Q: The target is the sulfur relay protein TusD/DsrE from Marinomonas: MNYSLFITGSPTASRACHTALDFAEALLSDGAHQIHGVFFYEEAVAIANALAMPPRDECNIRNEWVAFAKQHSVPLYICIAAALRRGELNEAEAKRHEVANHNLAEGFLLEGLGSLISLTSESDRMMRFK

The starting minibinder is: SSEKERREILKKALKDLIEQVGDDEELKELLEFFEDSELLKIFFHQLKKKGKYVGGKWIVPEKNREDVKDFLENVLESEKQNKKREEELKNQ

The predicted pose of the binder on its target:
Amino acid sequence: MNYSLFITGSPTASRACHTALDFAEALLSDGAHQIHGVFFYEEAVAIANALAMPPRDECNIRNEWVAFAKQHSVPLYICIAAALRRGELNEAEAKRHEVANHNLAEGFLLEGLGSLISLTSESDRMMRFK
Amino acid sequence: SSEKERREILKKALKDLIEQVGDDEELKELLEFFEDSELLKIFFHQLKKKGKYVGGKWIVPEKNREDVKDFLENVLESEKQNKKREEELKNQ
Repeated sequence: MNYSLFITGSPTASRACHTALDFAEALLSDGAHQIHGVFFYEEAVAIANALAMPPRDECNIRNEWVAFAKQHSVPLYICIAAALRRGELNEAEAKRHEVANHNLAEGFLLEGLGSLISLTSESDRMMRFK
Repeated sequence: SSEKERREILKKALKDLIEQVGDDEELKELLEFFEDSELLKIFFHQLKKKGKYVGGKWIVPEKNREDVKDFLENVLESEKQNKKREEELKNQ
């Protein structure tokens, strides 16, 4: 079946990003299923903050998501409105807003809610993690 | 026959998991819901990752119990929403 993941829980205040990754890995383990995309919304957009540095003895959930996405060719979408509201910008948005720095990690794509609608319509299942 | 045996193995593993993660009402709902679900394999994969097979029973170490519970709750709620959407599409 073709799945999409919709993640709204904060990577630091909840386990949503970890639990979703556990599900994604399990789902793809037998080759019977596909993930069309992963959409991070609300507090979950913090997953893409390149300046968020966990202690060295802890798992970096951002890096694990990026590695998973690269291994399986799964796009990682960050809601652009939620990201900007929370101070996450890529280079283009930093330029547009005339600020000196940007902090969106590589491996994530800023997208509007239109991409979430497309994921929903193109997938058999939507799995939500909050 | 082979599929039936596989499902019974997976249901026993889910029952072992349910006994360890706590909430009796939620656990009863999971058992009823997943008896016909294709997601039993995914829960078994989670048990293999977060648990141990000891003495003929799956055991989830205390340090992993919150993660396993969160996994079950999110999957259950997602599947309820997916089934609700499917029913709505049939009635259009």

A: All structures and binding effects here are predicted by computation, not measured.

Q: What do the binder replacements F71Y, N82F, R85Y and E86Q in helix 4 do?

A: Predicted binding is much weaker, with no reliable placement on the target. In the parent sequence, F71 rests against target T19, D22 and F23, and N82 hydrogen-bonds to the backbone of target M126. Phenylalanine's side chain cannot make that bond, though no single replacement can be blamed.

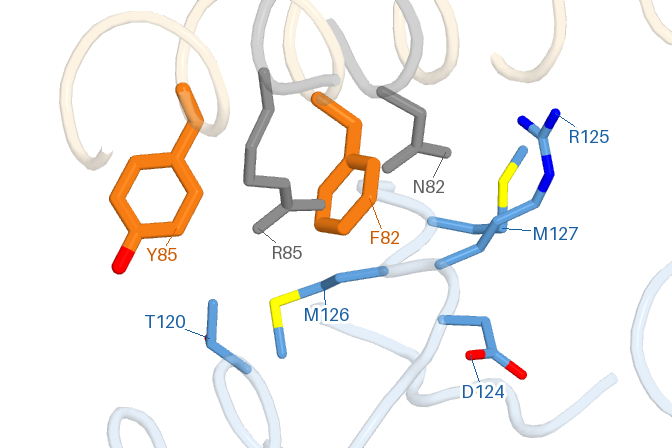
N82F and R85Y near target T120 and R125, with old side chains gray, new ones orange and target residues blue. Each close-up shows one of several predicted models, with close polar atoms joined by dashes; a bond that most other predictions lack is treated as absent in the text.

Q: What about K50R in helix 3 with R85H in helix 4?

A: The pair is predicted to impair binding. Arginine, like lysine, forms a salt bridge with target D22 while sitting near the like charge of target R15. Histidine loses a faint contact with target T120. These small differences leave the cause unclear.

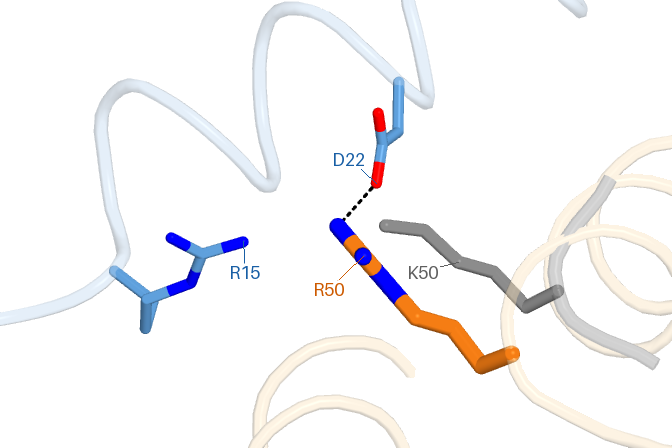
K50R beside target R15 and D22.

Q: And E38D in a loop, with D67A in helix 4?

A: This variant scores above the parent sequence and takes its place. Binder residue 38 shifts from grazing target M1 to meeting H33. Alanine gives up a salt bridge with target R15, which binder D70 now contacts, so that bridge appears dispensable.

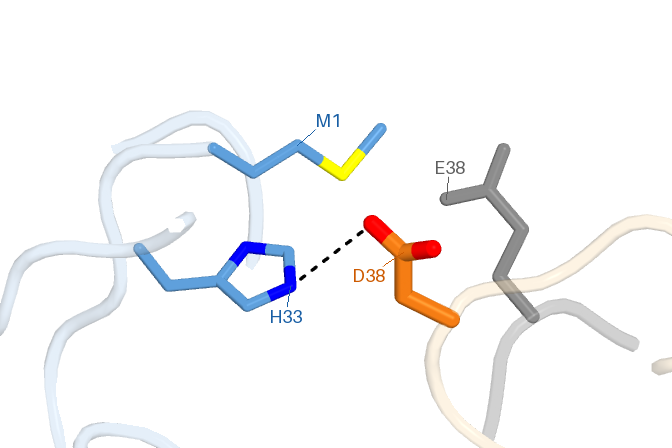
E38D with target M1 and H33.

Q: How do D70F and E79K in helix 4 fare?

A: They are expected to reduce affinity sharply. Phenylalanine reaches target A16 but loses the hydrogen bond to target T19. Lysine replaces an acid that paired with target R125 and makes no lasting contact, plausibly because of charge repulsion.

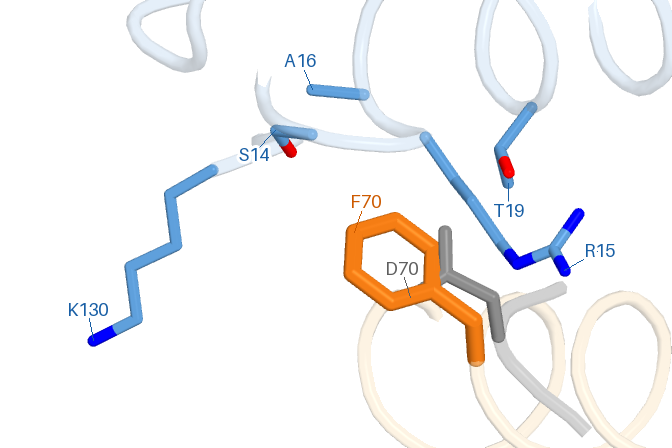
D70F near target R15, A16 and T19.

Q: What happens with A67G and F71Y in that helix?

A: Predicted binding is far weaker. Tyrosine still meets target T19 and F23 but leaves D22, and glycine, like alanine, only brushes target R15. The added hydroxyl may suit this partly nonpolar patch poorly, or glycine may loosen the helix.

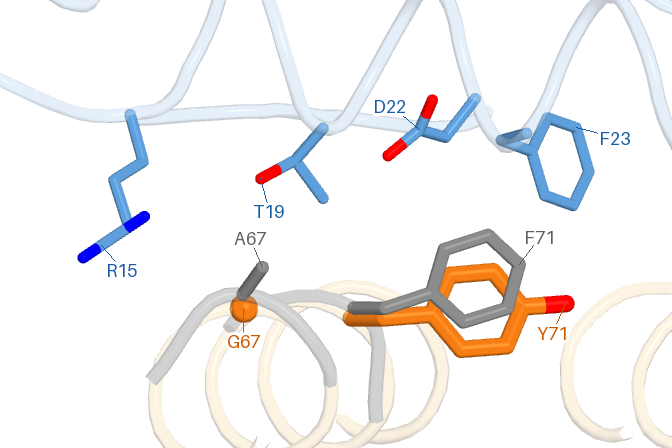
F71Y and A67G near target R15, T19, D22 and F23.

Q: What about loop replacement L39K with N74D, E79Q and E86R in helix 4?

A: The variant scores far below the parent sequence, and its position on the target is uncertain. Binder N74 had donated a hydrogen bond to the backbone of target K130, which aspartate's side chain is ill equipped to do. Two acids that paired with target R125 also disappear.

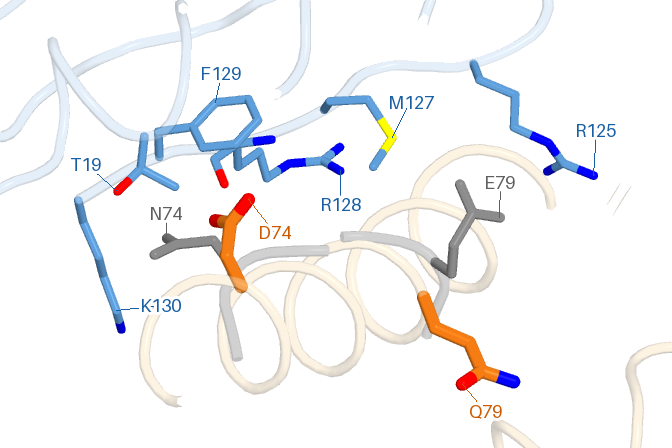
E79Q and N74D, overlaid on the parent sequence's pose, near target R125, F129 and K130.

Q: And the loop replacements L39I and V60I?

A: Predicted binding is essentially unchanged, so the parent sequence stays. Both swaps are conservative, and neither position holds a lasting target contact before or after.

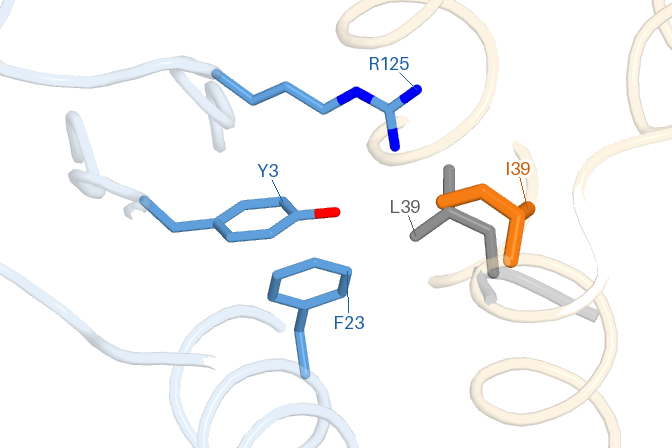
L39I with target Y3, F23 and R125.

Q: What do E66N and V75R in helix 4 do?

A: They are predicted to impair binding severely, leaving no dependable complex. Binder E66 only grazed target R15, but V75 nestled against target F23 and M127. A long, charged arginine probably fits badly between those hydrophobic residues.

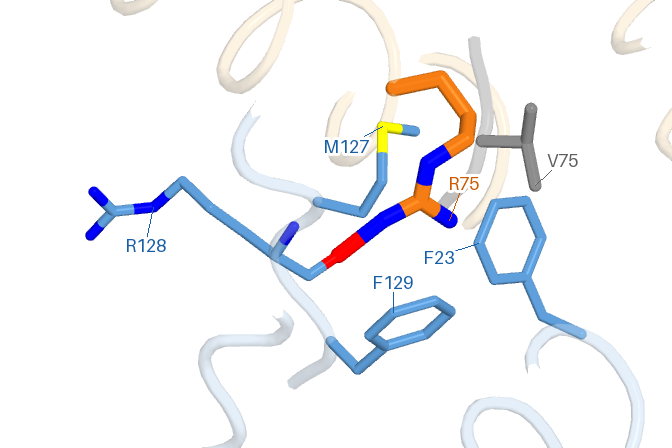
V75R beside target F23 and M127.

Q: How about K49E in helix 3 with A67L, E79F and R85N in helix 4?

A: Expected affinity falls steeply. Leucine leans on target R15 and phenylalanine reaches target F23, but the bridge from binder 79 to target R125 goes, as does the hydrogen bond from binder 85 to target T120. Reversing the charge at binder 49 also removes salt bridges with target D22 and E25. The added packing seemingly cannot repay these losses.

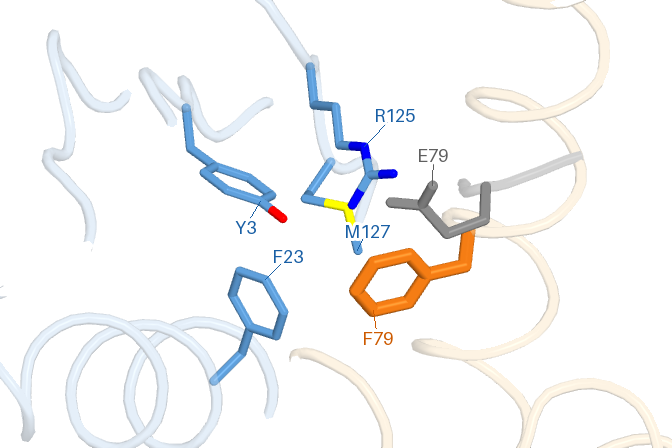
E79F among target Y3, F23, R125 and M127.

Q: And K49D with A67S, F71L and E79D, in the same helices?

A: These score far below the parent sequence, with no trustworthy binding arrangement. An acid again replaces the lysine that paired with target D22 and E25, suggesting repulsion. The side chains that met target F23 and R125 also shrink, so the cause may be shared.

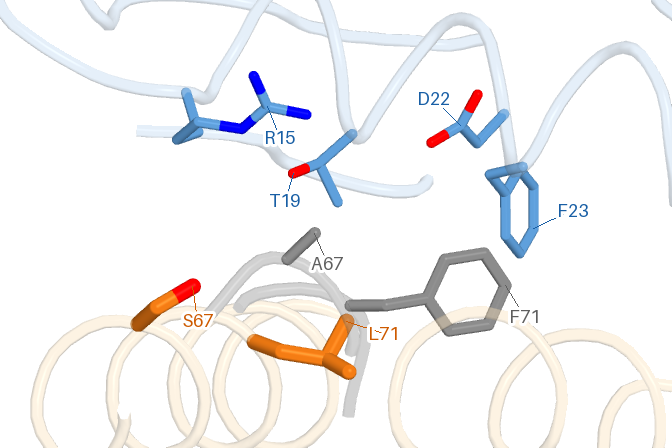
F71L and A67S near target R15, T19, D22 and F23.

Q: What follows from A67W and Q81D in helix 4?

A: Predicted binding is much weaker, despite new contacts. Tryptophan lies against target R15 and H18, and aspartate bridges to target R128, both replacing marginal contacts. Binder D70 gains a bridge to target R15 but loses its hydrogen bond to T19, perhaps displaced by the bulky ring.

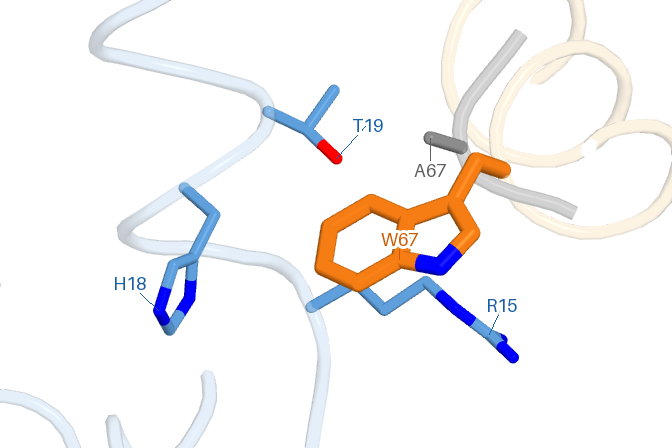
A67W near target R15, H18 and T19.

Q: What about K41R, H45Y and K50L in helix 3, with D70R in helix 4?

A: A large reduction in affinity is expected, and the binder cannot be placed reliably. Binder D70 had touched target R15 and hydrogen-bonded to T19, so arginine there could clash in charge. Tyrosine might also crowd target A26, where binder H45 rested.

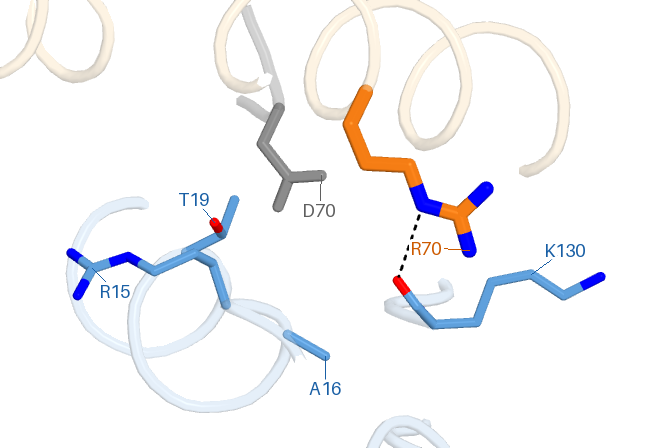
D70R near target R15, T19 and K130.

Q: And D38Y in the loop with E79R in helix 4?

A: They are predicted to impair binding greatly. Tyrosine keeps the contact with target H33, but arginine, like lysine earlier, loses hold of target R125 and M127. Binder E86 loses its bridge to target R125 too. Repulsion is again plausible.

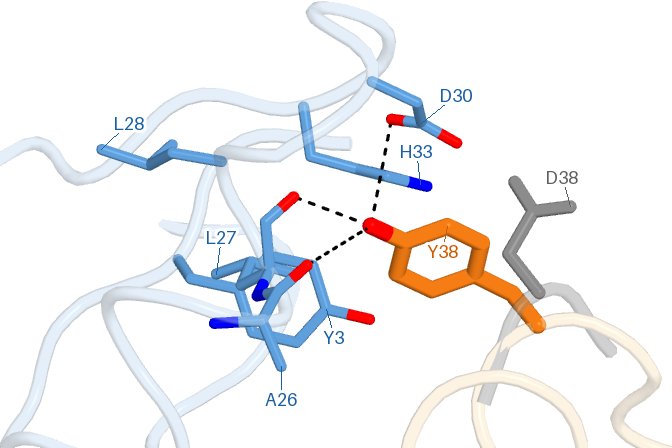
D38Y near target D30 and H33.

Q: What do I42T, Q46Y and K48G in helix 3 do with D70S in helix 4?

A: Together they are expected to enhance affinity, and they enter the parent sequence. Threonine leaves target F23, stays against L27 and adds hydrogen bonds to D30, apparently suiting the polar edge of this patch. Tyrosine touches target D22 without glutamine's hydrogen bond, serine preserves the bond to target T19, and binder 48 remains out of contact. The credit cannot be divided.

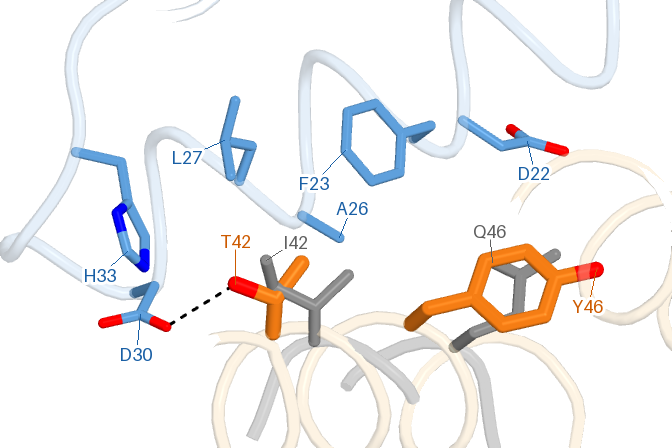
I42T and Q46Y near target D22, F23, L27 and D30.

Q: How do F71L and E86S in helix 4 compare?

A: Predicted binding is weaker. Leucine still touches target T19 and F23, though it may fill the space less well than phenylalanine. The short, neutral serine loses the salt bridge with target R125.

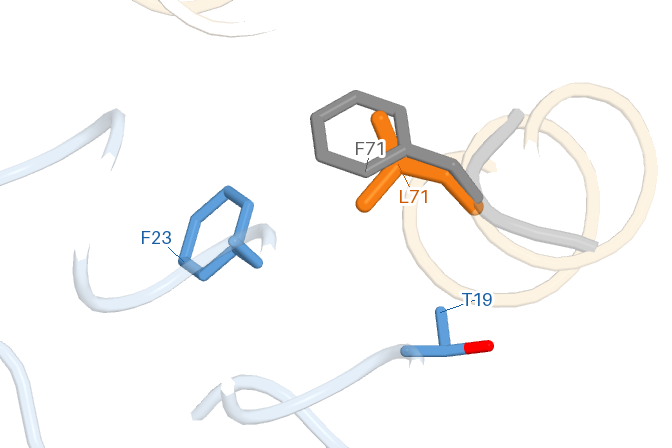
F71L beside target T19 and F23.

Q: And the loop replacements G55D and V60I?

A: They are predicted to improve binding and are kept. Neither position has a lasting target contact before or after. Elsewhere, binder T42 gains target F23 and loses its backbone hydrogen bond to target D30. The contacts do not explain the gain, which may be indirect.

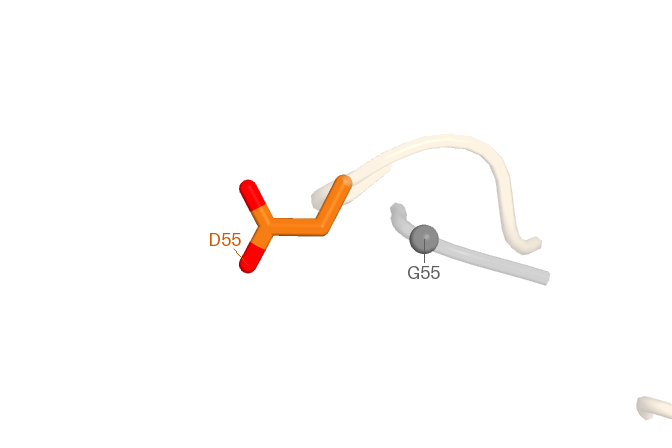
G55D, with no target residue close enough to draw.

Q: Which design is best overall?

A: That last one, which carries E38D, I42T, Q46Y, K48G, G55D, V60I, D67A and D70S and is predicted to bind far more strongly than the start: SSEKERREILKKALKDLIEQVGDDEELKELLEFFEDSDLLKTFFHYLGKKGKYVDGKWIIPEKNREAVKSFLENVLESEKQNKKREEELKNQ

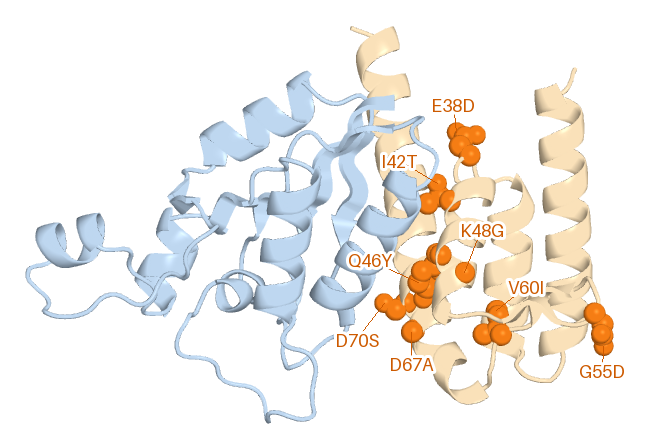
The final complex, with the target pale blue, the binder pale orange and side chains that differ from the start as orange spheres.

Q: What does this target want from a binder?

A: The predictions favor hydrophobic binder residues F71 and V75 against target F23, with L39 and T42 alongside. In helix 3, they favor H45 over target A26, Y46 against target D22, and positive K41 and K49 facing target D30, D22 and E25. In helix 4, small, polar S70 hydrogen-bonds to target T19, while N74, S78 and N82 bond to the target backbone at K130, R128 and M126. Binder R85 bonds to the backbone of target T120, and acidic E86 pairs with target R125.

Because replacements came in groups, the cautions are inferences. The predictions disfavor acids at binder 49, bulk at 67 or 70, tyrosine or leucine at 71, and arginine at 75. They also disfavor positive charge at binder 79, although E79 is not among the final design's contacts.